# Shaping a nanobody interface on PilI

The target, PilI from *Pseudomonas aeruginosa*: MSDVQTPFQLLVDIDQRCRRLAAGLPAQQEAVQSWSGIGFRMGGRFFVAPMGEVGEVLHEPRYTQLPGVKTWVKGVANVRGRLLPIMDLCGFLGTELSPLRKQRRVLVVEHLDVFAGLIVDEVFGMQHFPVDTFSEQLPPLEAALQPFIHGVFHREQPWLVFSPHALAQHQGFLDVAV

The starting binder, a 121-residue nanobody: EVQLVESGGGLVQPGGSLTLSCAASGSTSNIYLMAWYRQAPGKKRELVAGITIGGRTLYMDSVKGRFTISRDNAKNSVYLQMNSLRAEDTAVYYCTALQLSDDSDGVYQYWGQGTLVTVSS

Predicted structure:
Amino acid sequence: MSDVQTPFQLLVDIDQRCRRLAAGLPAQQEAVQSWSGIGFRMGGRFFVAPMGEVGEVLHEPRYTQLPGVKTWVKGVANVRGRLLPIMDLCGFLGTELSPLRKQRRVLVVEHLDVFAGLIVDEVFGMQHFPVDTFSEQLPPLEAALQPFIHGVFHREQPWLVFSPHALAQHQGFLDVAV
Amino acid sequence: EVQLVESGGGLVQPGGSLTLSCAASGSTSNIYLMAWYRQAPGKKRELVAGITIGGRTLYMDSVKGRFTISRDNAKNSVYLQMNSLRAEDTAVYYCTALQLSDDSDGVYQYWGQGTLVTVSS
Repeated sequence: MSDVQTPFQLLVDIDQRCRRLAAGLPAQQEAVQSWSGIGFRMGGRFFVAPMGEVGEVLHEPRYTQLPGVKTWVKGVANVRGRLLPIMDLCGFLGTELSPLRKQRRVLVVEHLDVFAGLIVDEVFGMQHFPVDTFSEQLPPLEAALQPFIHGVFHREQPWLVFSPHALAQHQGFLDVAV
Repeated sequence: EVQLVESGGGLVQPGGSLTLSCAASGSTSNIYLMAWYRQAPGKKRELVAGITIGGRTLYMDSVKGRFTISRDNAKNSVYLQMNSLRAEDTAVYYCTALQLSDDSDGVYQYWGQGTLVTVSS
């Protein structure tokens, strides 16, 4: 094993190889060099989660509070017969949710044995970025946020690539008991 | 409606062991989570250990390695094996259960009456 690729890098490599091989063929379709993710907002910043790292987007459900847990663990909800812990992602990261409650959404993440709902300020839906606008050079970020950011796409403003799977593996996020 | 009954509390010397039991009765379908909490005099109730219907466990840091939670789904019972007991483990221990509604998005929480554990010379 001489190289380790992220899923994003693998998709880019496949696309480039397909373009080179397709040159000169009849009925050629050009490969679209774009990356897609679920766009959302927290603390005045714009984020995008990789496709496949968010299972669904919900309105904030009714939840039951639990004693003895961190303040950012809001409670649990019964979502179609499954118990979904509801987490305030802004609170976990040391910021506050927007007072505009109607804009809030819950990103459902299921990775390995973690099943959780993440409250964010707003969800913009699917966002598409040309892959050549991606950079691993991050703007200045809070230390709490850095473990989850894999890069940035530059459009009219920066869109930080946030990995819910990295969050689901992070010990500070997993340690919910006070 | 679910009723929870704890048993197994008592007086034990430091370094000793006890096993707490909690049995759920009544309408016990879909009890997803069972857990033990404890409350010492003058202190807030704190989560000690929990176990899901699938067997996944959670422990507070101060009891890891000393306490073991287990569950018998057929009997709707949960057990807490407490080893290497210390004076600071003295508390009333409460069983709790979270039940998912069959017909709605409801989550119901039930509590037992508590069982006293005293760790003293």

The site consisted mostly of PilI loops and strands. The nanobody's CDR3 lay against target Thr64, Leu66, Asn78 and Leu83 and formed a salt bridge with target Arg62. CDR1 also met target Leu83, CDR2 reached target Asp113 and Val176, and the framework's Tyr37 and Trp111 rested on target Pro67.

All structures and binding effects here were computed, with nothing measured experimentally. Residues are numbered sequentially along each chain, not by an antibody scheme. Each round changed the baseline, meaning the best design up to that point.

## The loops facing target Asn78 and Leu83

Round 1 gave the binder isoleucine in place of Val107 and phenylalanine in place of Gln109, and predicted affinity held about steady. Ile107 kept target Asn78 and exchanged Thr64 for Val76 and Ala77, while Phe109, like the glutamine, only grazed PilI. Elsewhere, binder Lys64 gained a salt bridge to target Asp175 as binder Asp105 lost its bridge to target Arg62. Gains and losses may have cancelled, and neither change was kept.

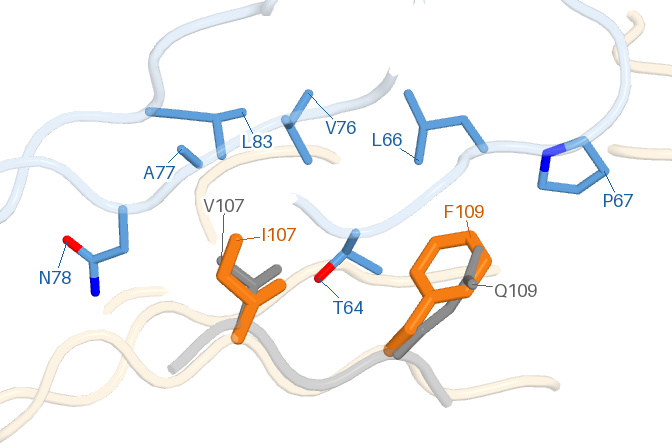
Isoleucine in place of Val107 and phenylalanine in place of Gln109, with old side chains gray, new ones orange, and target residues, including Pro67, Val76 and Asn78, blue. Only one of the repeated predictions is pictured each time, with dashes for its possible hydrogen bonds; the description keeps to bonds found in a majority of the models.

Round 2 introduced glutamate in place of Tyr32 and arginine in place of Gly54, which raised predicted affinity far above the baseline. In CDR1, Glu32 lay against target Leu83 as the tyrosine had. In CDR2, Gly54 had lacked a steady contact, and Arg54 now sat near target Arg82, a normally repulsive pairing.

These local contacts did not explain the gain. The binder may have settled better overall, since its Leu47 reached target Ala177, its Lys64 paired with target Asp175, and its Leu100 met target Gly81. Both changes were carried forward.

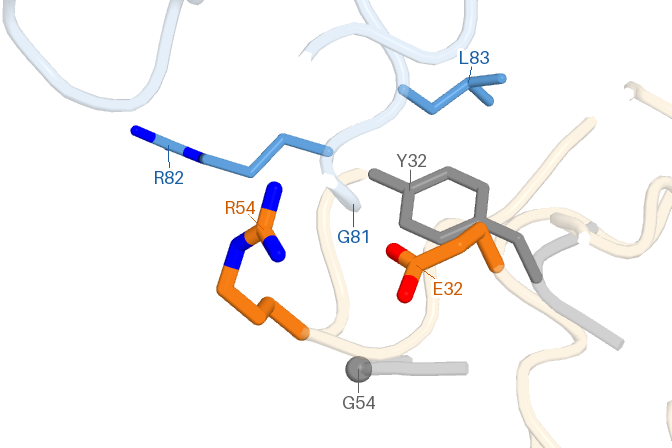
Glutamate in place of Tyr32 and arginine in place of Gly54, beside target Gly81, Arg82 and Leu83.

Round 3 brought phenylalanine in place of Leu33 and proline in place of Asp102: a better predicted binder. The leucine had only brushed target Leu83, whereas the larger aromatic ring lay against it, as binder Leu98 now did too. Position 102 had no steady target contact before or after. Better burial of a hydrophobic target residue could have helped, as could a CDR3 stiffened by proline, and the round did not separate the two. Both joined the baseline.

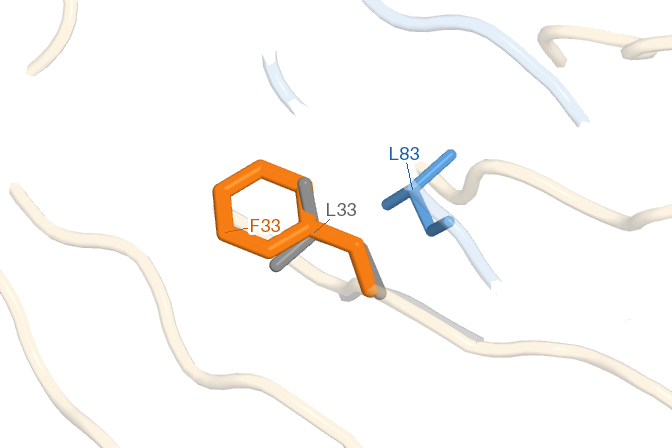
Phenylalanine in place of Leu33, with target Leu83.

In round 4, with glycine in place of Phe33 and valine in place of Leu98, the complex was predicted to be far less stable. Both old side chains had touched target Leu83, and Leu98 had also met target Leu66. The variant could not be placed reliably on PilI, so its contacts were unknown. Shrinking both residues plausibly hollowed out a hydrophobic patch. The baseline stood.

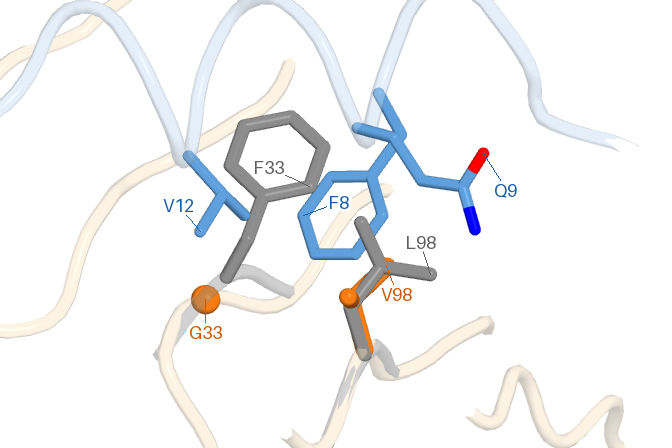
Valine in place of Leu98 and glycine in place of Phe33, with the old binder overlaid on the new pose and target Phe8, Gln9 and Val12 drawn.

After round 5 put tryptophan in place of both Arg54 and Leu100, the binder showed a large loss in predicted affinity. Arg54 had been near target Arg82, and Leu100 had nestled among target Asn78, Gly81, Arg82 and Leu83. No dependable binding arrangement emerged. A bulky indole may not have fitted at position 100, although either tryptophan could have been responsible. Both were dropped.

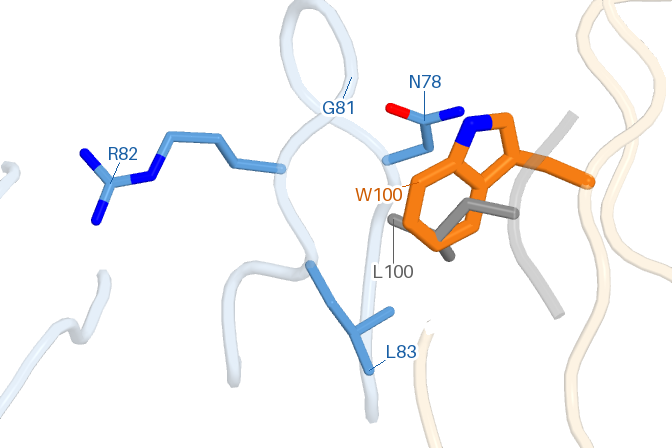
Tryptophan in place of Leu100, with target Asn78, Gly81, Arg82 and Leu83.

## CDR2 at the target's C-terminal tail

In round 6, isoleucine in place of Leu58 made essentially no difference to predicted binding. The leucine had rested on target Val176, which the differently branched isoleucine only skimmed. Binder Arg56 gained a hydrogen bond to the backbone of target Asp113, perhaps offsetting this and looser packing elsewhere. Leu58 stayed.

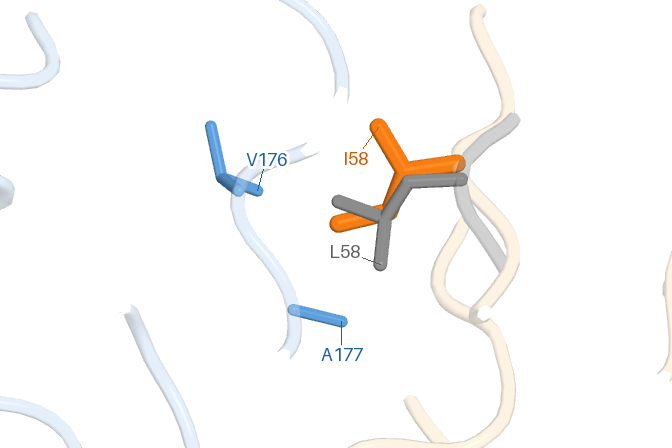
Isoleucine in place of Leu58, near target Val176 and Ala177.

## The central patch and the Asp113 loop of PilI

With valine in place of Leu100 in round 7, predicted affinity went up slightly. The shorter side chain kept target Asn78, Gly81 and Leu83 but let go of Arg82. Meanwhile, target Leu83 gained contact with binder Val107 and lost it with binder Phe33. A compact residue may have let CDR3 settle a little differently, though so small a gain supported no firm explanation. Val100 entered the baseline.

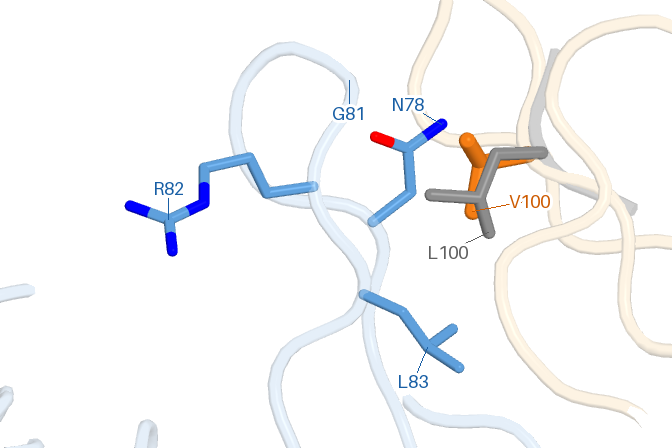
Valine in place of Leu100, among target Asn78, Gly81, Arg82 and Leu83.

Round 8 combined tyrosine in place of Glu32 with tryptophan in place of Leu98, lowering predicted affinity far below the baseline. Glu32 had touched target Leu83, and Leu98 had spanned target Leu66 and Leu83. The variant's position on PilI was uncertain. Because the starting design had formed an interface with Tyr32, crowding by the tryptophan seemed the likelier cause, but it was not tested alone. Neither change was retained.

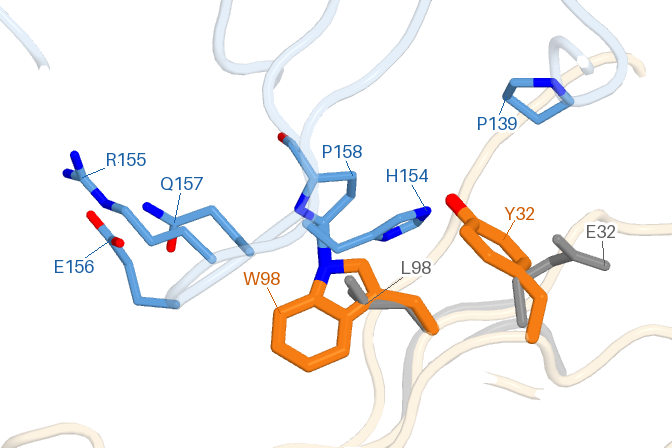
Tryptophan in place of Leu98 and tyrosine in place of Glu32, with the old binder overlaid on the new pose and target Pro139 and His154 through Pro158 drawn.

Round 9 tried leucine in place of Arg56 and histidine in place of Val107: a far worse predicted binder. Arg56 had lain along target Asp113 and Val114, and Val107 against target Ala77, Asn78 and Leu83. No trustworthy pose was available for comparison. The larger, more polar histidine may have suited the valine's niche poorly, while leucine removed a positive charge beside an acidic target residue. The pair was discarded.

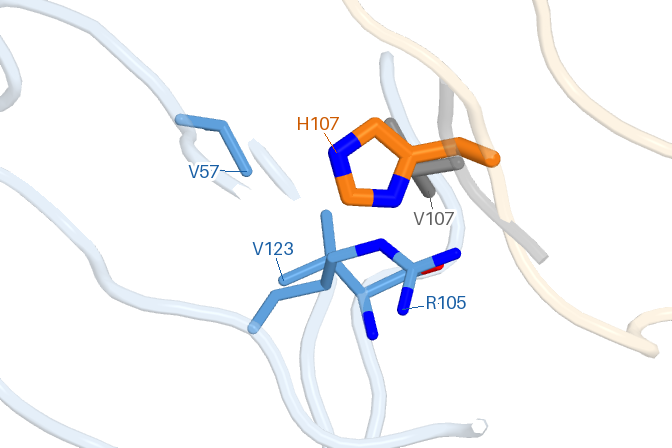
Histidine in place of Val107, with the old binder overlaid on the new pose and target Val57, Arg105 and Val123 drawn.

When the binder acquired tyrosine in place of Glu32 and glutamate in place of Asp103 in round 10, the modelled complex became less stable. Tyr32 kept target Leu83, added Arg82 and hydrogen-bonded to the backbone of Gly81. Position 103 had no steady contact in either form. Binder Asp105 lost its salt bridge to target Arg62, although binder Arg56 gained one to target Asp113.

The contacts did not clearly explain the loss, a reminder that a busier interface need not be a better one. The result was consistent with a preference for Glu32, without isolating it, and the baseline was unchanged.

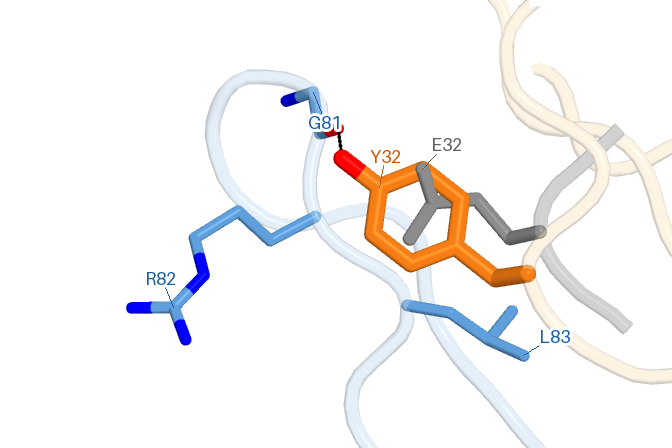
Tyrosine in place of Glu32, beside target Gly81, Arg82 and Leu83.

After round 11 set serine in place of Arg56 and leucine in place of Val100, predicted affinity was roughly level with the baseline. The short serine gave up the arginine's hold on target Asp113 and Val114, scarcely reaching the former. Leu100 regained target Arg82, and contact with target Leu83 passed from binder Val107 back to binder Phe33. These packing arrangements appeared nearly equivalent, and neither change was adopted.

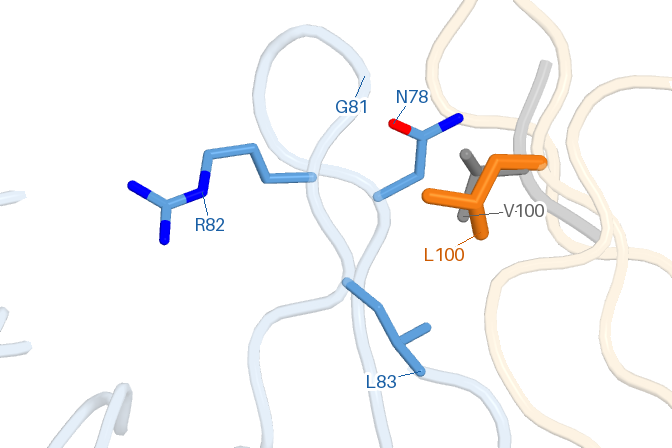
Leucine in place of Val100, with target Asn78, Gly81, Arg82 and Leu83.

In round 12, glycine in place of Arg54 and proline in place of Val100 left predicted binding much the same. Proline, also compact and nonpolar, met target Asn78, Gly81 and Leu83 as valine had. Glycine removed the positive charge near target Arg82, while binder Glu32 reached that arginine and hydrogen-bonded to the backbone of target Leu83. Arg54 therefore seemed dispensable, at least alongside Pro100. The baseline kept Arg54 and Val100.

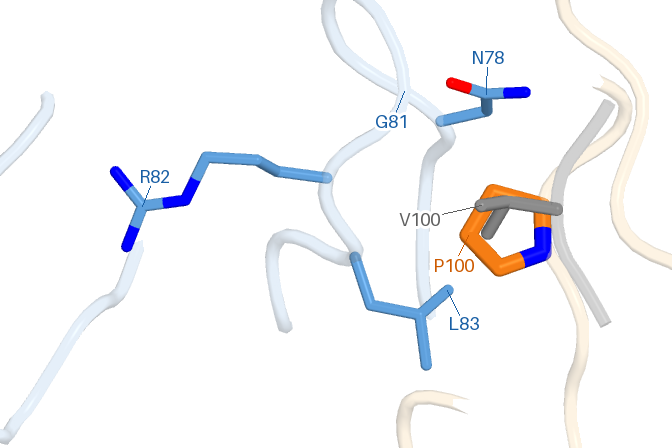
Proline in place of Val100, with target Asn78, Gly81, Arg82 and Leu83.

## The CDR3 backbone along target Asn78

Under round 13's changes, serine in place of Arg56 and lysine in place of Ser104, computed affinity held roughly steady. Ser56 hydrogen-bonded to target Asp113 where the arginine had lain along that loop. Lys104 preserved the backbone hydrogen bond to target Asn78, suggesting that its side chain mattered little there. CDR3 gained some packing but lost the salt bridge to target Arg62. Neither change was carried forward.

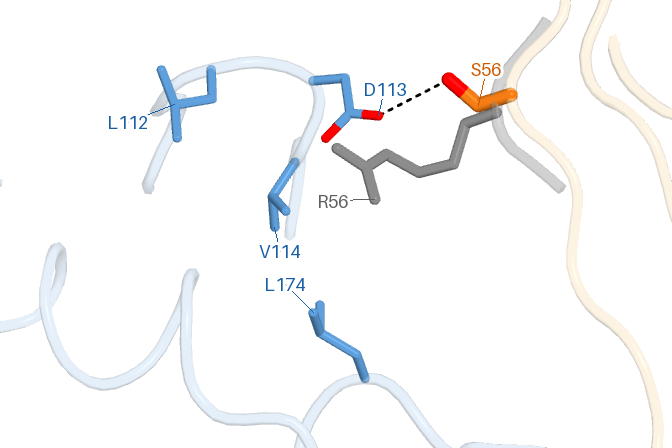
Serine in place of Arg56, near target Leu112, Asp113, Val114 and Leu174.

In round 14, asparagine in place of Ser101 kept predicted affinity near the baseline. Both residues made a backbone hydrogen bond to target Asn78, and such a bond can survive a side-chain swap, which probably explained the tolerance. Ser101 remained.

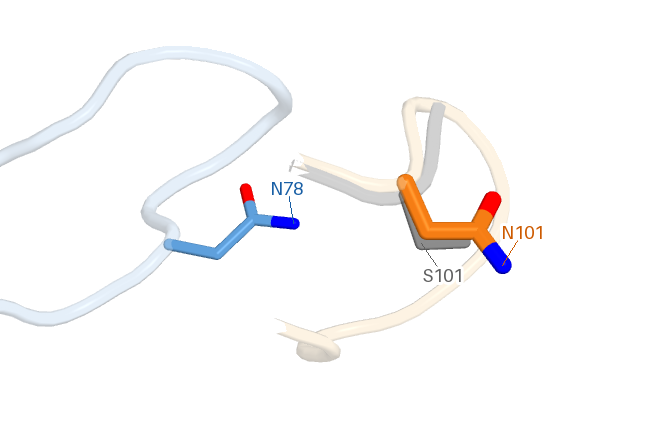
Asparagine in place of Ser101, with target Asn78.

## The whole interface

The best design was the one from round 7: EVQLVESGGGLVQPGGSLTLSCAASGSTSNIEFMAWYRQAPGKKRELVAGITIRGRTLYMDSVKGRFTISRDNAKNSVYLQMNSLRAEDTAVYYCTALQVSPDSDGVYQYWGQGTLVTVSS

It differed from the start by Glu32, Phe33, Arg54, Val100 and Pro102. It was predicted to bind far better, and its interface was modelled with confidence.

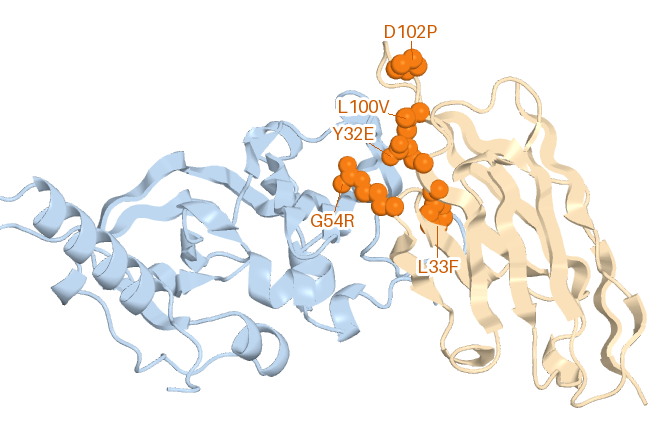
The final complex, with PilI pale blue, the nanobody pale orange, and side chains that differ from the start as orange spheres.

The predictions favored a binder that covered target Leu66, Asn78 and Leu83 with moderately sized nonpolar side chains: leucine at 98, valine at 100 and valine at 107. Leucine or proline at 100 and isoleucine at 107 did about as well in the combinations tried. Glu32 and Phe33 belonged to the favored designs, although each arrived with a partner change.

Around this center, binder Tyr37 and Trp111 held target Pro67, and binder Asp105 and Lys64 paired with target Arg62 and Asp175, respectively, though none was varied. Binder positions 101, 104 and 106 made backbone hydrogen bonds to target Asn78. Other polar side chains were tolerated at 101 and 104, as were serine at 56, isoleucine at 58 and glycine at 54.

The predictions argued against returning to tyrosine at binder position 32, and most strongly against pairs of changes that disturbed the central patch: shrinking 33 and 98 together, or including tryptophan at 98 or 100 or histidine at 107.